A tryptophan lies among the leucines and phenylalanines of a largely helical site on the target, a bacterial PIN family toxin from a toxin-antitoxin system. Arginines and a lysine add positive charge to the site, and an 85-residue minibinder meets it mainly with its second and third helices.

Target sequence: MRIILDSNVWLAVLTTDGFCRRLWKKVRHNCTICSSSDILNEIEEKLQLKFGFSSRHARLLALFVEQQTHLVKVVYSVRVCRDPDDDHILAAAFDGECLHLITGDADLLALKKFENVSIVTPREFFELVSHI

Starting binder: NLEEEIERLIKEANEKADEAIDHLEEEAKESGKISEEQTQLIELLKDFGKDVNEVLEKIPDLKIALKIAKKIFNIIDLMYDDLFN

Modelled complex:
Amino acid sequence: MRIILDSNVWLAVLTTDGFCRRLWKKVRHNCTICSSSDILNEIEEKLQLKFGFSSRHARLLALFVEQQTHLVKVVYSVRVCRDPDDDHILAAAFDGECLHLITGDADLLALKKFENVSIVTPREFFELVSHI
Amino acid sequence: NLEEEIERLIKEANEKADEAIDHLEEEAKESGKISEEQTQLIELLKDFGKDVNEVLEKIPDLKIALKIAKKIFNIIDLMYDDLFN
């Protein structure tokens, strides 16, 4: 099963021993977790701006995330969301052939589905995979 | 006690970082090669291990020091879990 995590879900996986980290541990061997250059750049930027990591540490953490994922080359054009970074996540999910986009973003969740991509919270996805 | 909690986090972070580095270095020795990914992980573990060891010295506000120590510990713990789980 191919899935994609938004940047904020990755930040929670990286920095907090919480629900997102438990989800990642549950699915990382059974799912292909996709990423894109835009998602990785957003993670790197947020680690510096929100968490105060050095540019070197933020770069190394983004490379760690890349190592955990299948990097998708994004070519699909999307103009659906108010935030263009949210459009990039939808485009990556589509080009990655992902079944699920895992996010806490209300604008993305309000779509419920984009093409064949189901848009769910980390908790909803955890419940979905608990029957596997 | 905040200082005791920070010292516990430092100790646990060092134990996990050292074990992870030893594992990566042993794999490289056995294979005769080290990958770019292994090198990057060792660099990250060493850098964050150094940062966590210096938290009490460099950060006088213990509430801020605890926040930083927790974040560094959680990053080291994630990499440990990646290697062993």

All structures and outcomes here are computed, from predicted complexes assessed at their interface, and none is measured. Each variant is compared with the parent, the best design up to that point.

## Variant 1: L44Y and D82M

Together, L44Y and D82M are predicted to be very harmful. In the parent, L44 rests against the target's L60 and L61, while D82 forms a salt bridge with its R28 and touches F64. The variant cannot be placed reliably on the target. Tyrosine may crowd the leucines, or methionine may suit the charged surroundings poorly, but the pair does not separate these possibilities.

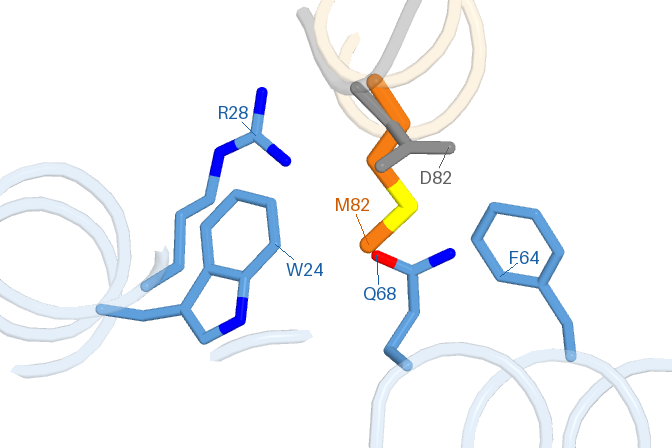
D82M is shown near W24, R28, F64 and Q68, with the old side chain gray, the new one orange and the target's residues blue. In every panel, a dashed line is a polar contact in that particular model; a bond that most other predictions lack is treated as absent in the text.

## Variant 2: F48M

F48M is predicted to be harmless, though no improvement. The phenylalanine in the second helix contacts the target's F53, H57 and L61, and methionine keeps F53 and H57. Elsewhere, the binder's D77 comes near the like-charged target residue D17. An aromatic ring appears unnecessary here, and the parent stays.

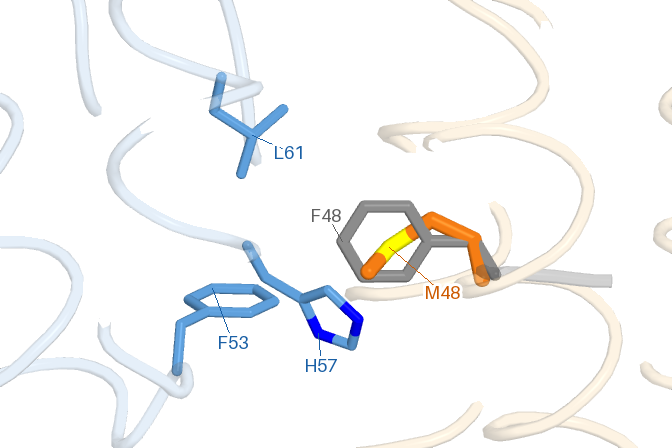
F48M is shown with the target's F53, H57 and L61.

## Variant 3: N74G

The prediction for N74G is harmful. From the third helix, asparagine hydrogen bonds to the backbone of the target's T15 and lies against T15 and T16. Glycine retains only the main-chain hydrogen bond to R21. The missing side-chain contacts are a likely cause, and glycine also tends to loosen helices.

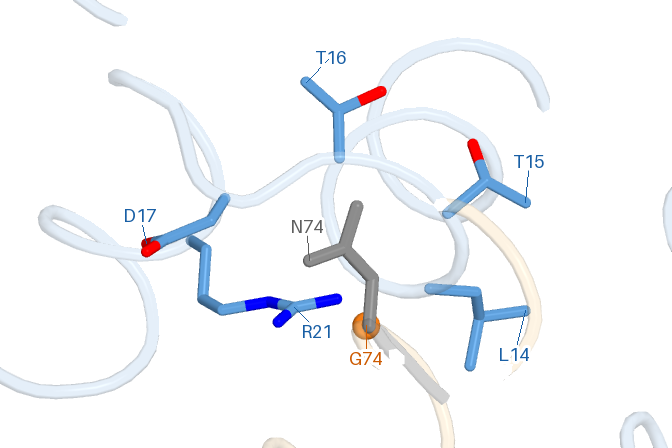
N74G is shown beside the target's L14, T15, T16, D17 and R21.

## Variant 4: D82S

D82S is predicted to be helpful and becomes the parent. The salt bridge to the target's R28 gives way to a hydrogen bond from the binder's backbone, and contact with F64 persists. The binder's N74 loses touch with T16. A small neutral residue may sit more comfortably than a carboxylate beside the F64 ring, even at the cost of an ion pair.

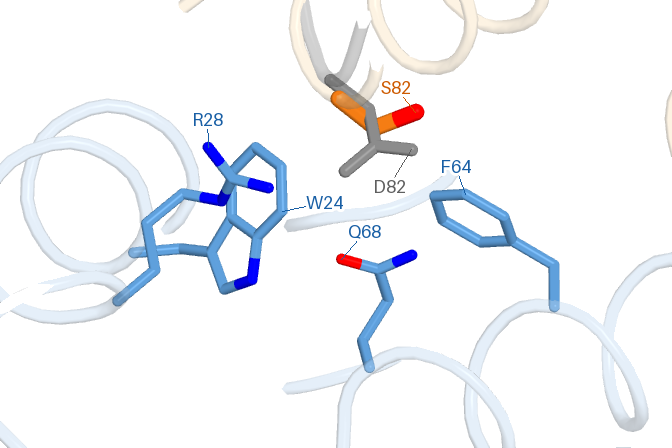
D82S is shown among the target's W24, R28, F64 and Q68.

## Variant 5: E37P

Proline in place of E37 is predicted to be harmless, and the parent is unchanged. The new residue still touches the target's Q67 but lacks the backbone hydrogen bond to it. Proline often disrupts helices, so its position near the start of the second helix may explain the tolerance.

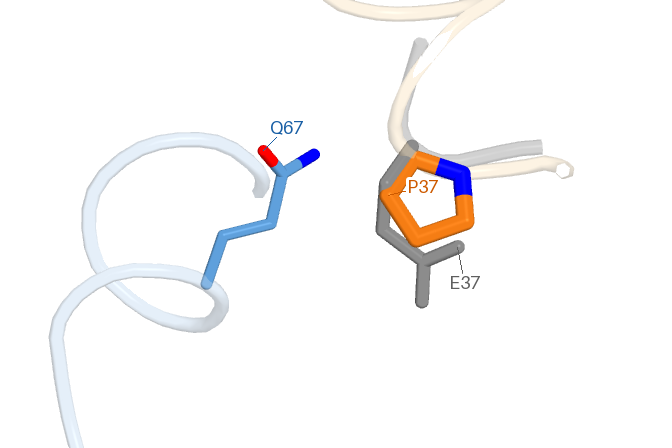
E37P is shown next to the target's Q67.

## Variant 6: D51L

The next edit, D51L, is predicted to be helpful and is carried forward. Aspartate in the second helix only grazes the target's H57, whereas leucine settles against it. The binder's E43 also gains contact with R56, and its N74 with T15 and T16. Leucine probably helps by offering nonpolar surface to the histidine ring, and it favors a helix more than aspartate does.

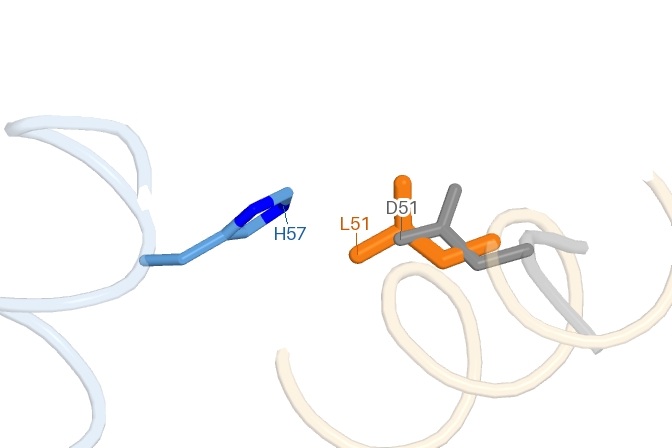
D51L is shown with the target's H57.

## Variant 7: D81Q

D81Q is predicted to be harmless, with no gain over the parent. Glutamine, in the third helix, still lies against the target's K25 but cannot form the aspartate's salt bridge. That ion pair seems to contribute little, as is common where water competes for the charges.

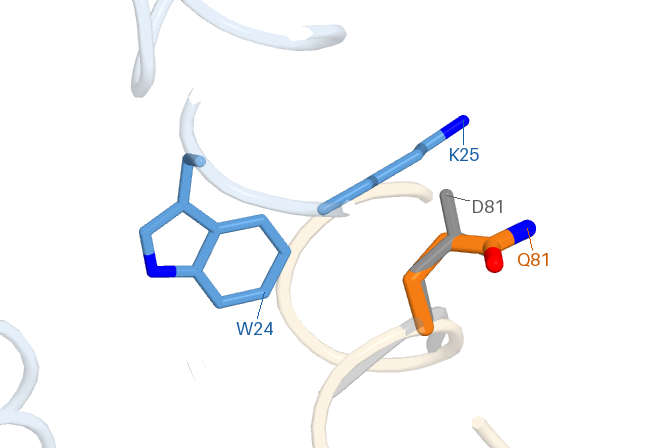
D81Q is shown beside the target's W24 and K25.

## Variant 8: E37D and F48V

The combination of E37D and F48V is predicted to be severely harmful. D37 still touches the target's Q67, but V48 keeps no consistent contact where phenylalanine met F53, H57 and L61. Elsewhere, the binder's L51 reaches F53 and its I75 reaches L14, while S82 loses its hydrogen bond to R28. Valine, branched close to the backbone and poor in helices, is the likelier culprit, although neither edit is isolated.

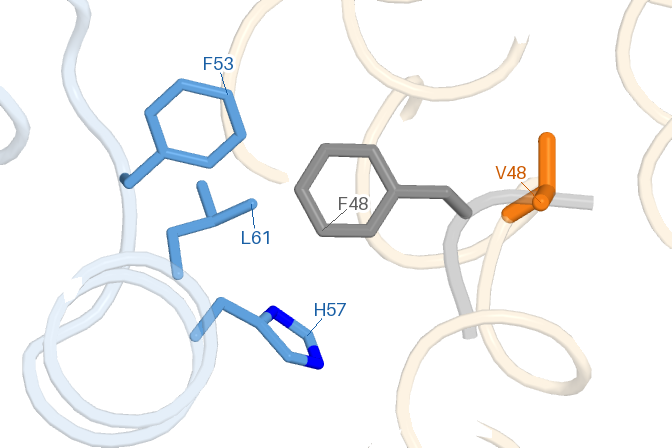
F48V is shown with the target's F53, H57 and L61.

## Variant 9: D47E

Lengthening the acid with D47E is predicted to be helpful, giving a new parent. Both residues form a salt bridge from the second helix to the target's R56. Glutamate gives up the hydrogen bond and contact with H57 and instead lies along R56 and L60. The binder's L51 gains F53 and its I75 gains T15, while E43 loses some contact with R56. The extra methylene may add packing while preserving the charge pair.

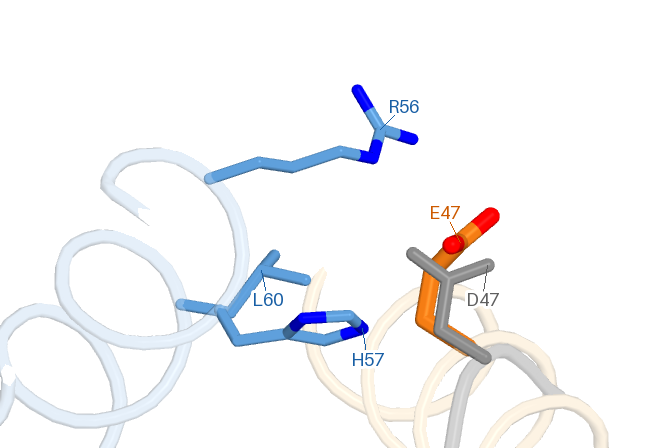
D47E is shown among the target's R56, H57 and L60.

## Variant 10: L78K

L78K is predicted to be highly harmful. The parent's leucine extends from the third helix into a pocket formed by the target's V13, L14, R21, W24 and F64. With lysine, no dependable bound arrangement emerges. Burying a charge among mostly nonpolar groups, and next to an arginine, is probably too costly.

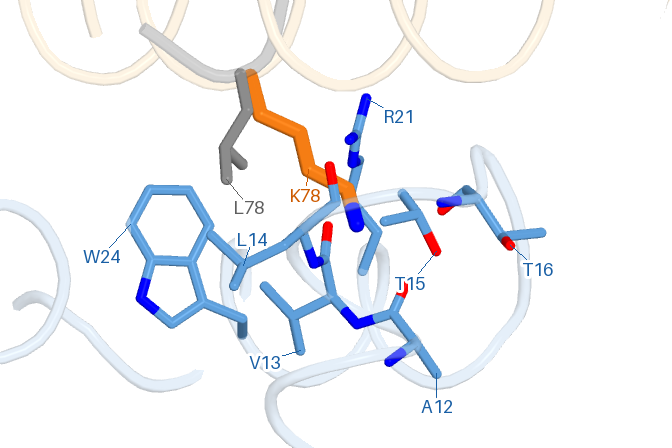
L78K, overlaid on the parent's pose, is shown with the target's V13, L14, R21, W24 and neighboring residues.

## Variant 11: Q40H

For Q40H, the predicted effect is harmless, and the parent stands. Histidine preserves the glutamine's hydrogen bond from the second helix to the target's Q67. It also bonds to the backbone of L60 and touches L60, L63 and Q67. The contacts do not explain why this fuller engagement brings no benefit.

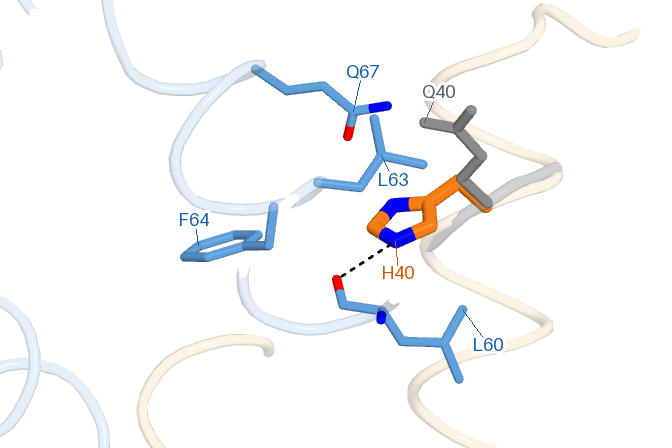
Q40H is shown with the target's L60, L63, F64 and Q67.

## Variant 12: L51F and M79Y

L51F with M79Y is predicted to be strongly harmful. The binder's new F51 keeps the target's H57 but loses F53. In the third helix, Y79 touches F64 as methionine did and adds a hydrogen bond to the backbone of L60, while I75 loses T15. The larger rings may keep the helices from seating well, but the damage cannot be assigned to either one.

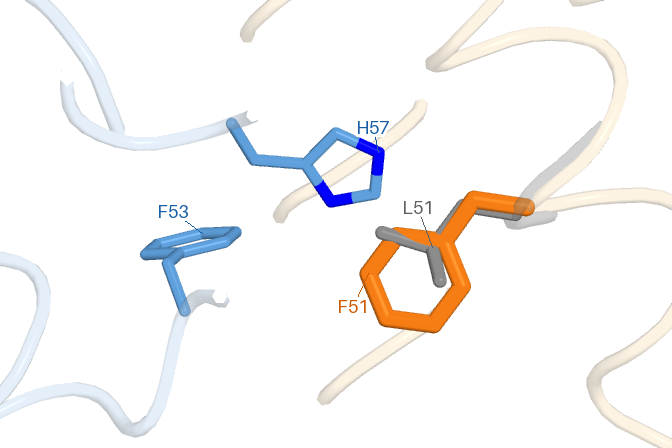
L51F is shown beside the target's F53 and H57.

## Variant 13: E37D and K71H

Paired with K71H, E37D is predicted to be harmless, and neither edit is kept. D37 again touches the target's Q67. H71, in the third helix, keeps the lysine's contact with the target's F51 and adds contact and a hydrogen bond with T15, to its backbone, while I75 loses T15. Tolerance of D37 here strengthens the suspicion that valine caused the loss in variant 8.

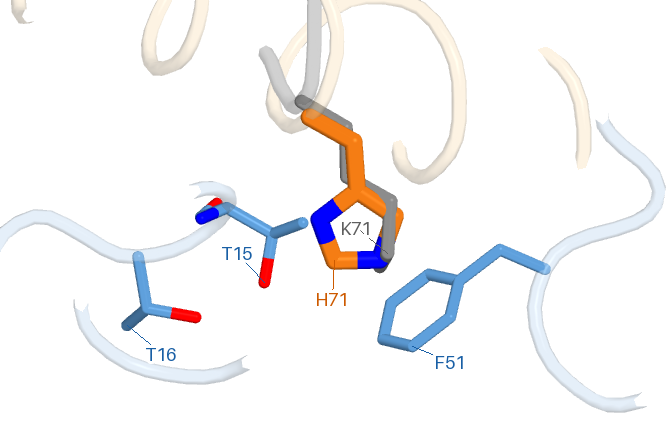
K71H is shown with the target's T15, T16 and F51.

## Variant 14: L41R

Arginine at L41 is predicted to be harmless, though it does not displace the parent. Both side chains reach from the second helix to the target's F64. Arginine may lay its hydrocarbon stem against the ring and leave its charge in water, an escape that the pocket around the binder's L78 probably denies.

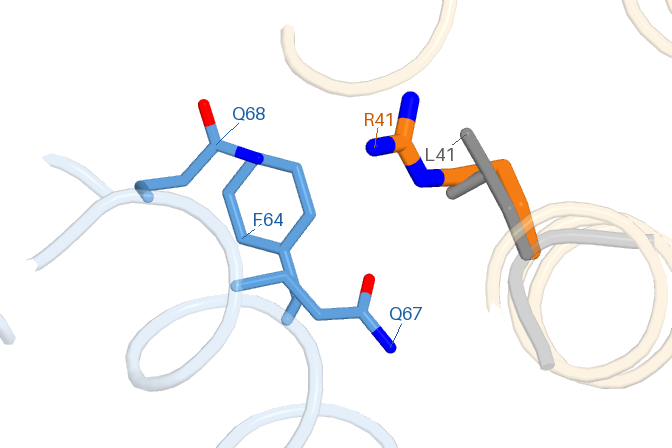
L41R is shown near the target's F64, Q67 and Q68.

## Variant 15: F48S

F48S is predicted to be harmless, leaving the parent in place. Serine trades the ring's contacts with the target's F53, H57 and L61 for a hydrogen bond to H57. The binder's E47 shifts its packing from R56 and L60 to H57, and its D81 loses some contact with K25. Lost bulk alone therefore seems a poor explanation for variant 8. The hydrogen bond may compensate as valine cannot, although the parents also differ.

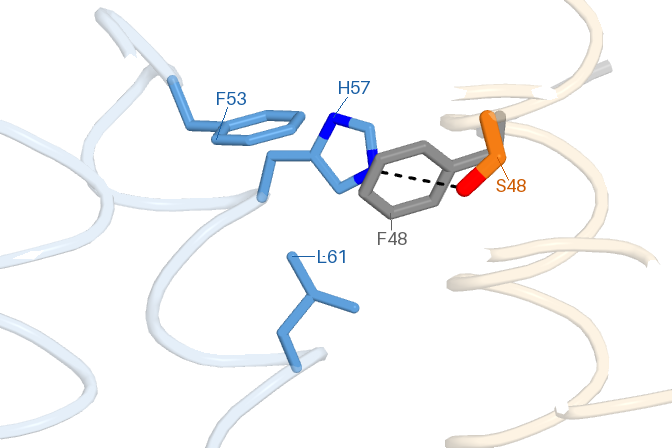
F48S is shown with the target's F53, H57 and L61.

## Variant 16: Q40L and L78E

The joint prediction for Q40L and L78E is very harmful, and the complex cannot be modelled with confidence. Leucine cannot make the hydrogen bond from Q40 to the target's Q67, and glutamate brings a charge to the pocket beside the target's W24. Given the result with lysine, L78E is the likelier cause, though Q40L may contribute.

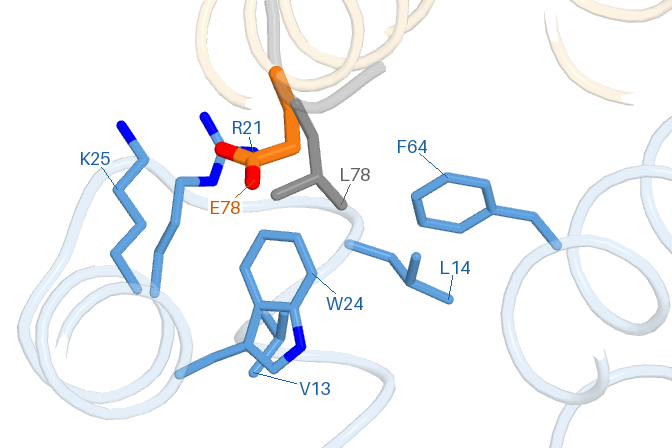
L78E is shown among the target's V13, L14, R21, W24, K25 and F64.

## Variant 17: K71L and M79V

K71L and M79V together are predicted to be helpful, and both enter the parent. Where lysine touched only the target's F51, leucine also meets T15 and F53. Valine maintains the methionine's contact with F64. The binder's E37 and L41 gain interactions with Q67, while N74 loses T16, I75 loses T15 and N85 loses a backbone hydrogen bond to R28. Leucine plausibly suits the aromatic patch, and valine may let the helices settle, but neither can be credited alone.

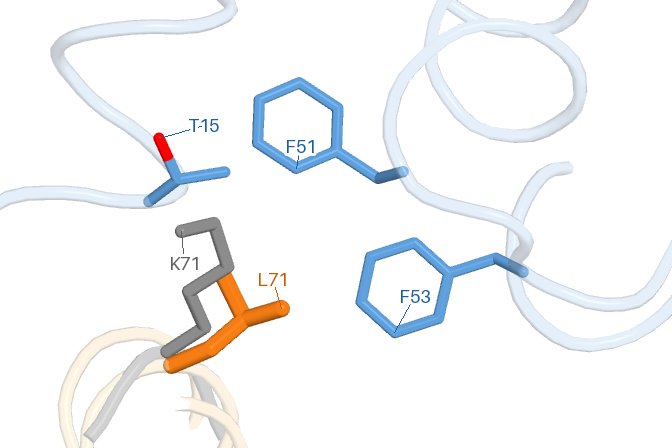
K71L is shown with the target's T15, F51 and F53.

## Variant 18: E47D

Returning to aspartate with E47D is predicted to be harmless, and the parent keeps glutamate. The salt bridge to the target's R56 and contact with L60 remain, packing moves from R56 to H57, and the binder's N85 regains its hydrogen bond to R28. Since aspartate now reaches L60 too, glutamate's earlier advantage appears to depend on the surrounding residues.

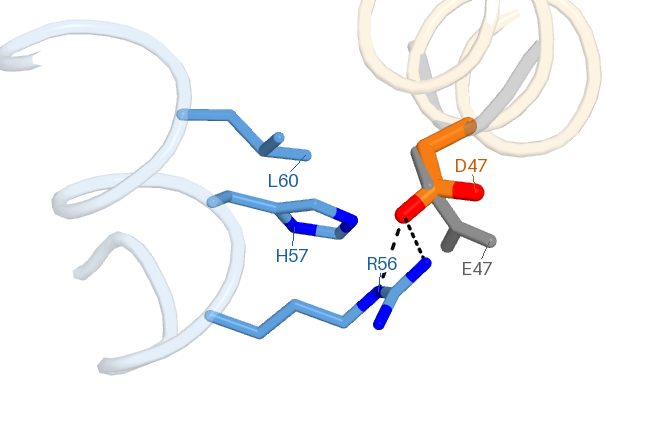
E47D is shown among the target's R56, H57 and L60.

## The resulting design

The best design is variant 17, which carries D47E, D51L, K71L, M79V and D82S. It is predicted to be far better than the start, with a confidently modelled interface.

Final binder: NLEEEIERLIKEANEKADEAIDHLEEEAKESGKISEEQTQLIELLKEFGKLVNEVLEKIPDLKIALKIAKLIFNIIDLVYDSLFN

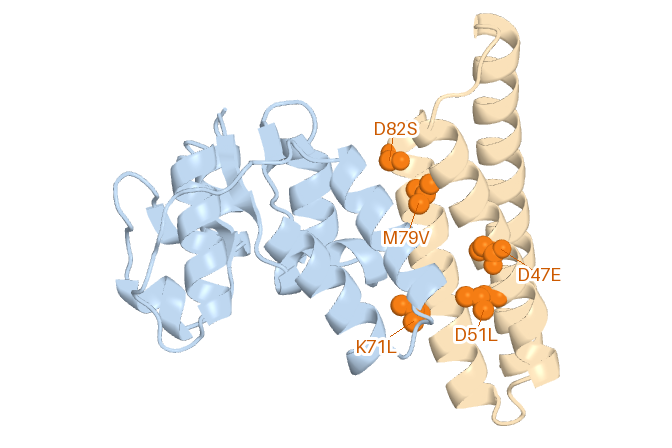
The whole final complex is shown with the target pale blue, the binder pale orange and the side chains changed from the start as orange spheres.

## What the target wants

The predictions favor a nonpolar core, with binder L78 in the pocket beside the target's W24 and F64. Binder L44 and I75 cover the target's L60, L61 and F53, though neither is tested alone. Leucine is favored at binder position 51 against H57, and L71 with V79 is favored as a pair.

Among the binder's polar residues, the predictions favor asparagine at 74 for the target's T15 backbone and serine over aspartate at 82. Either acid at 47 pairs with the target's R56 in the final setting. Binder positions 37, 40, 41 and 81 tolerate substitution, and 48 accepts methionine or serine.

The changes to avoid are charge at 78 and glycine at 74. Valine at 48, the aromatic pair at 51 and 79, and Y44 with M82 also fare badly, although each appears only in a double edit.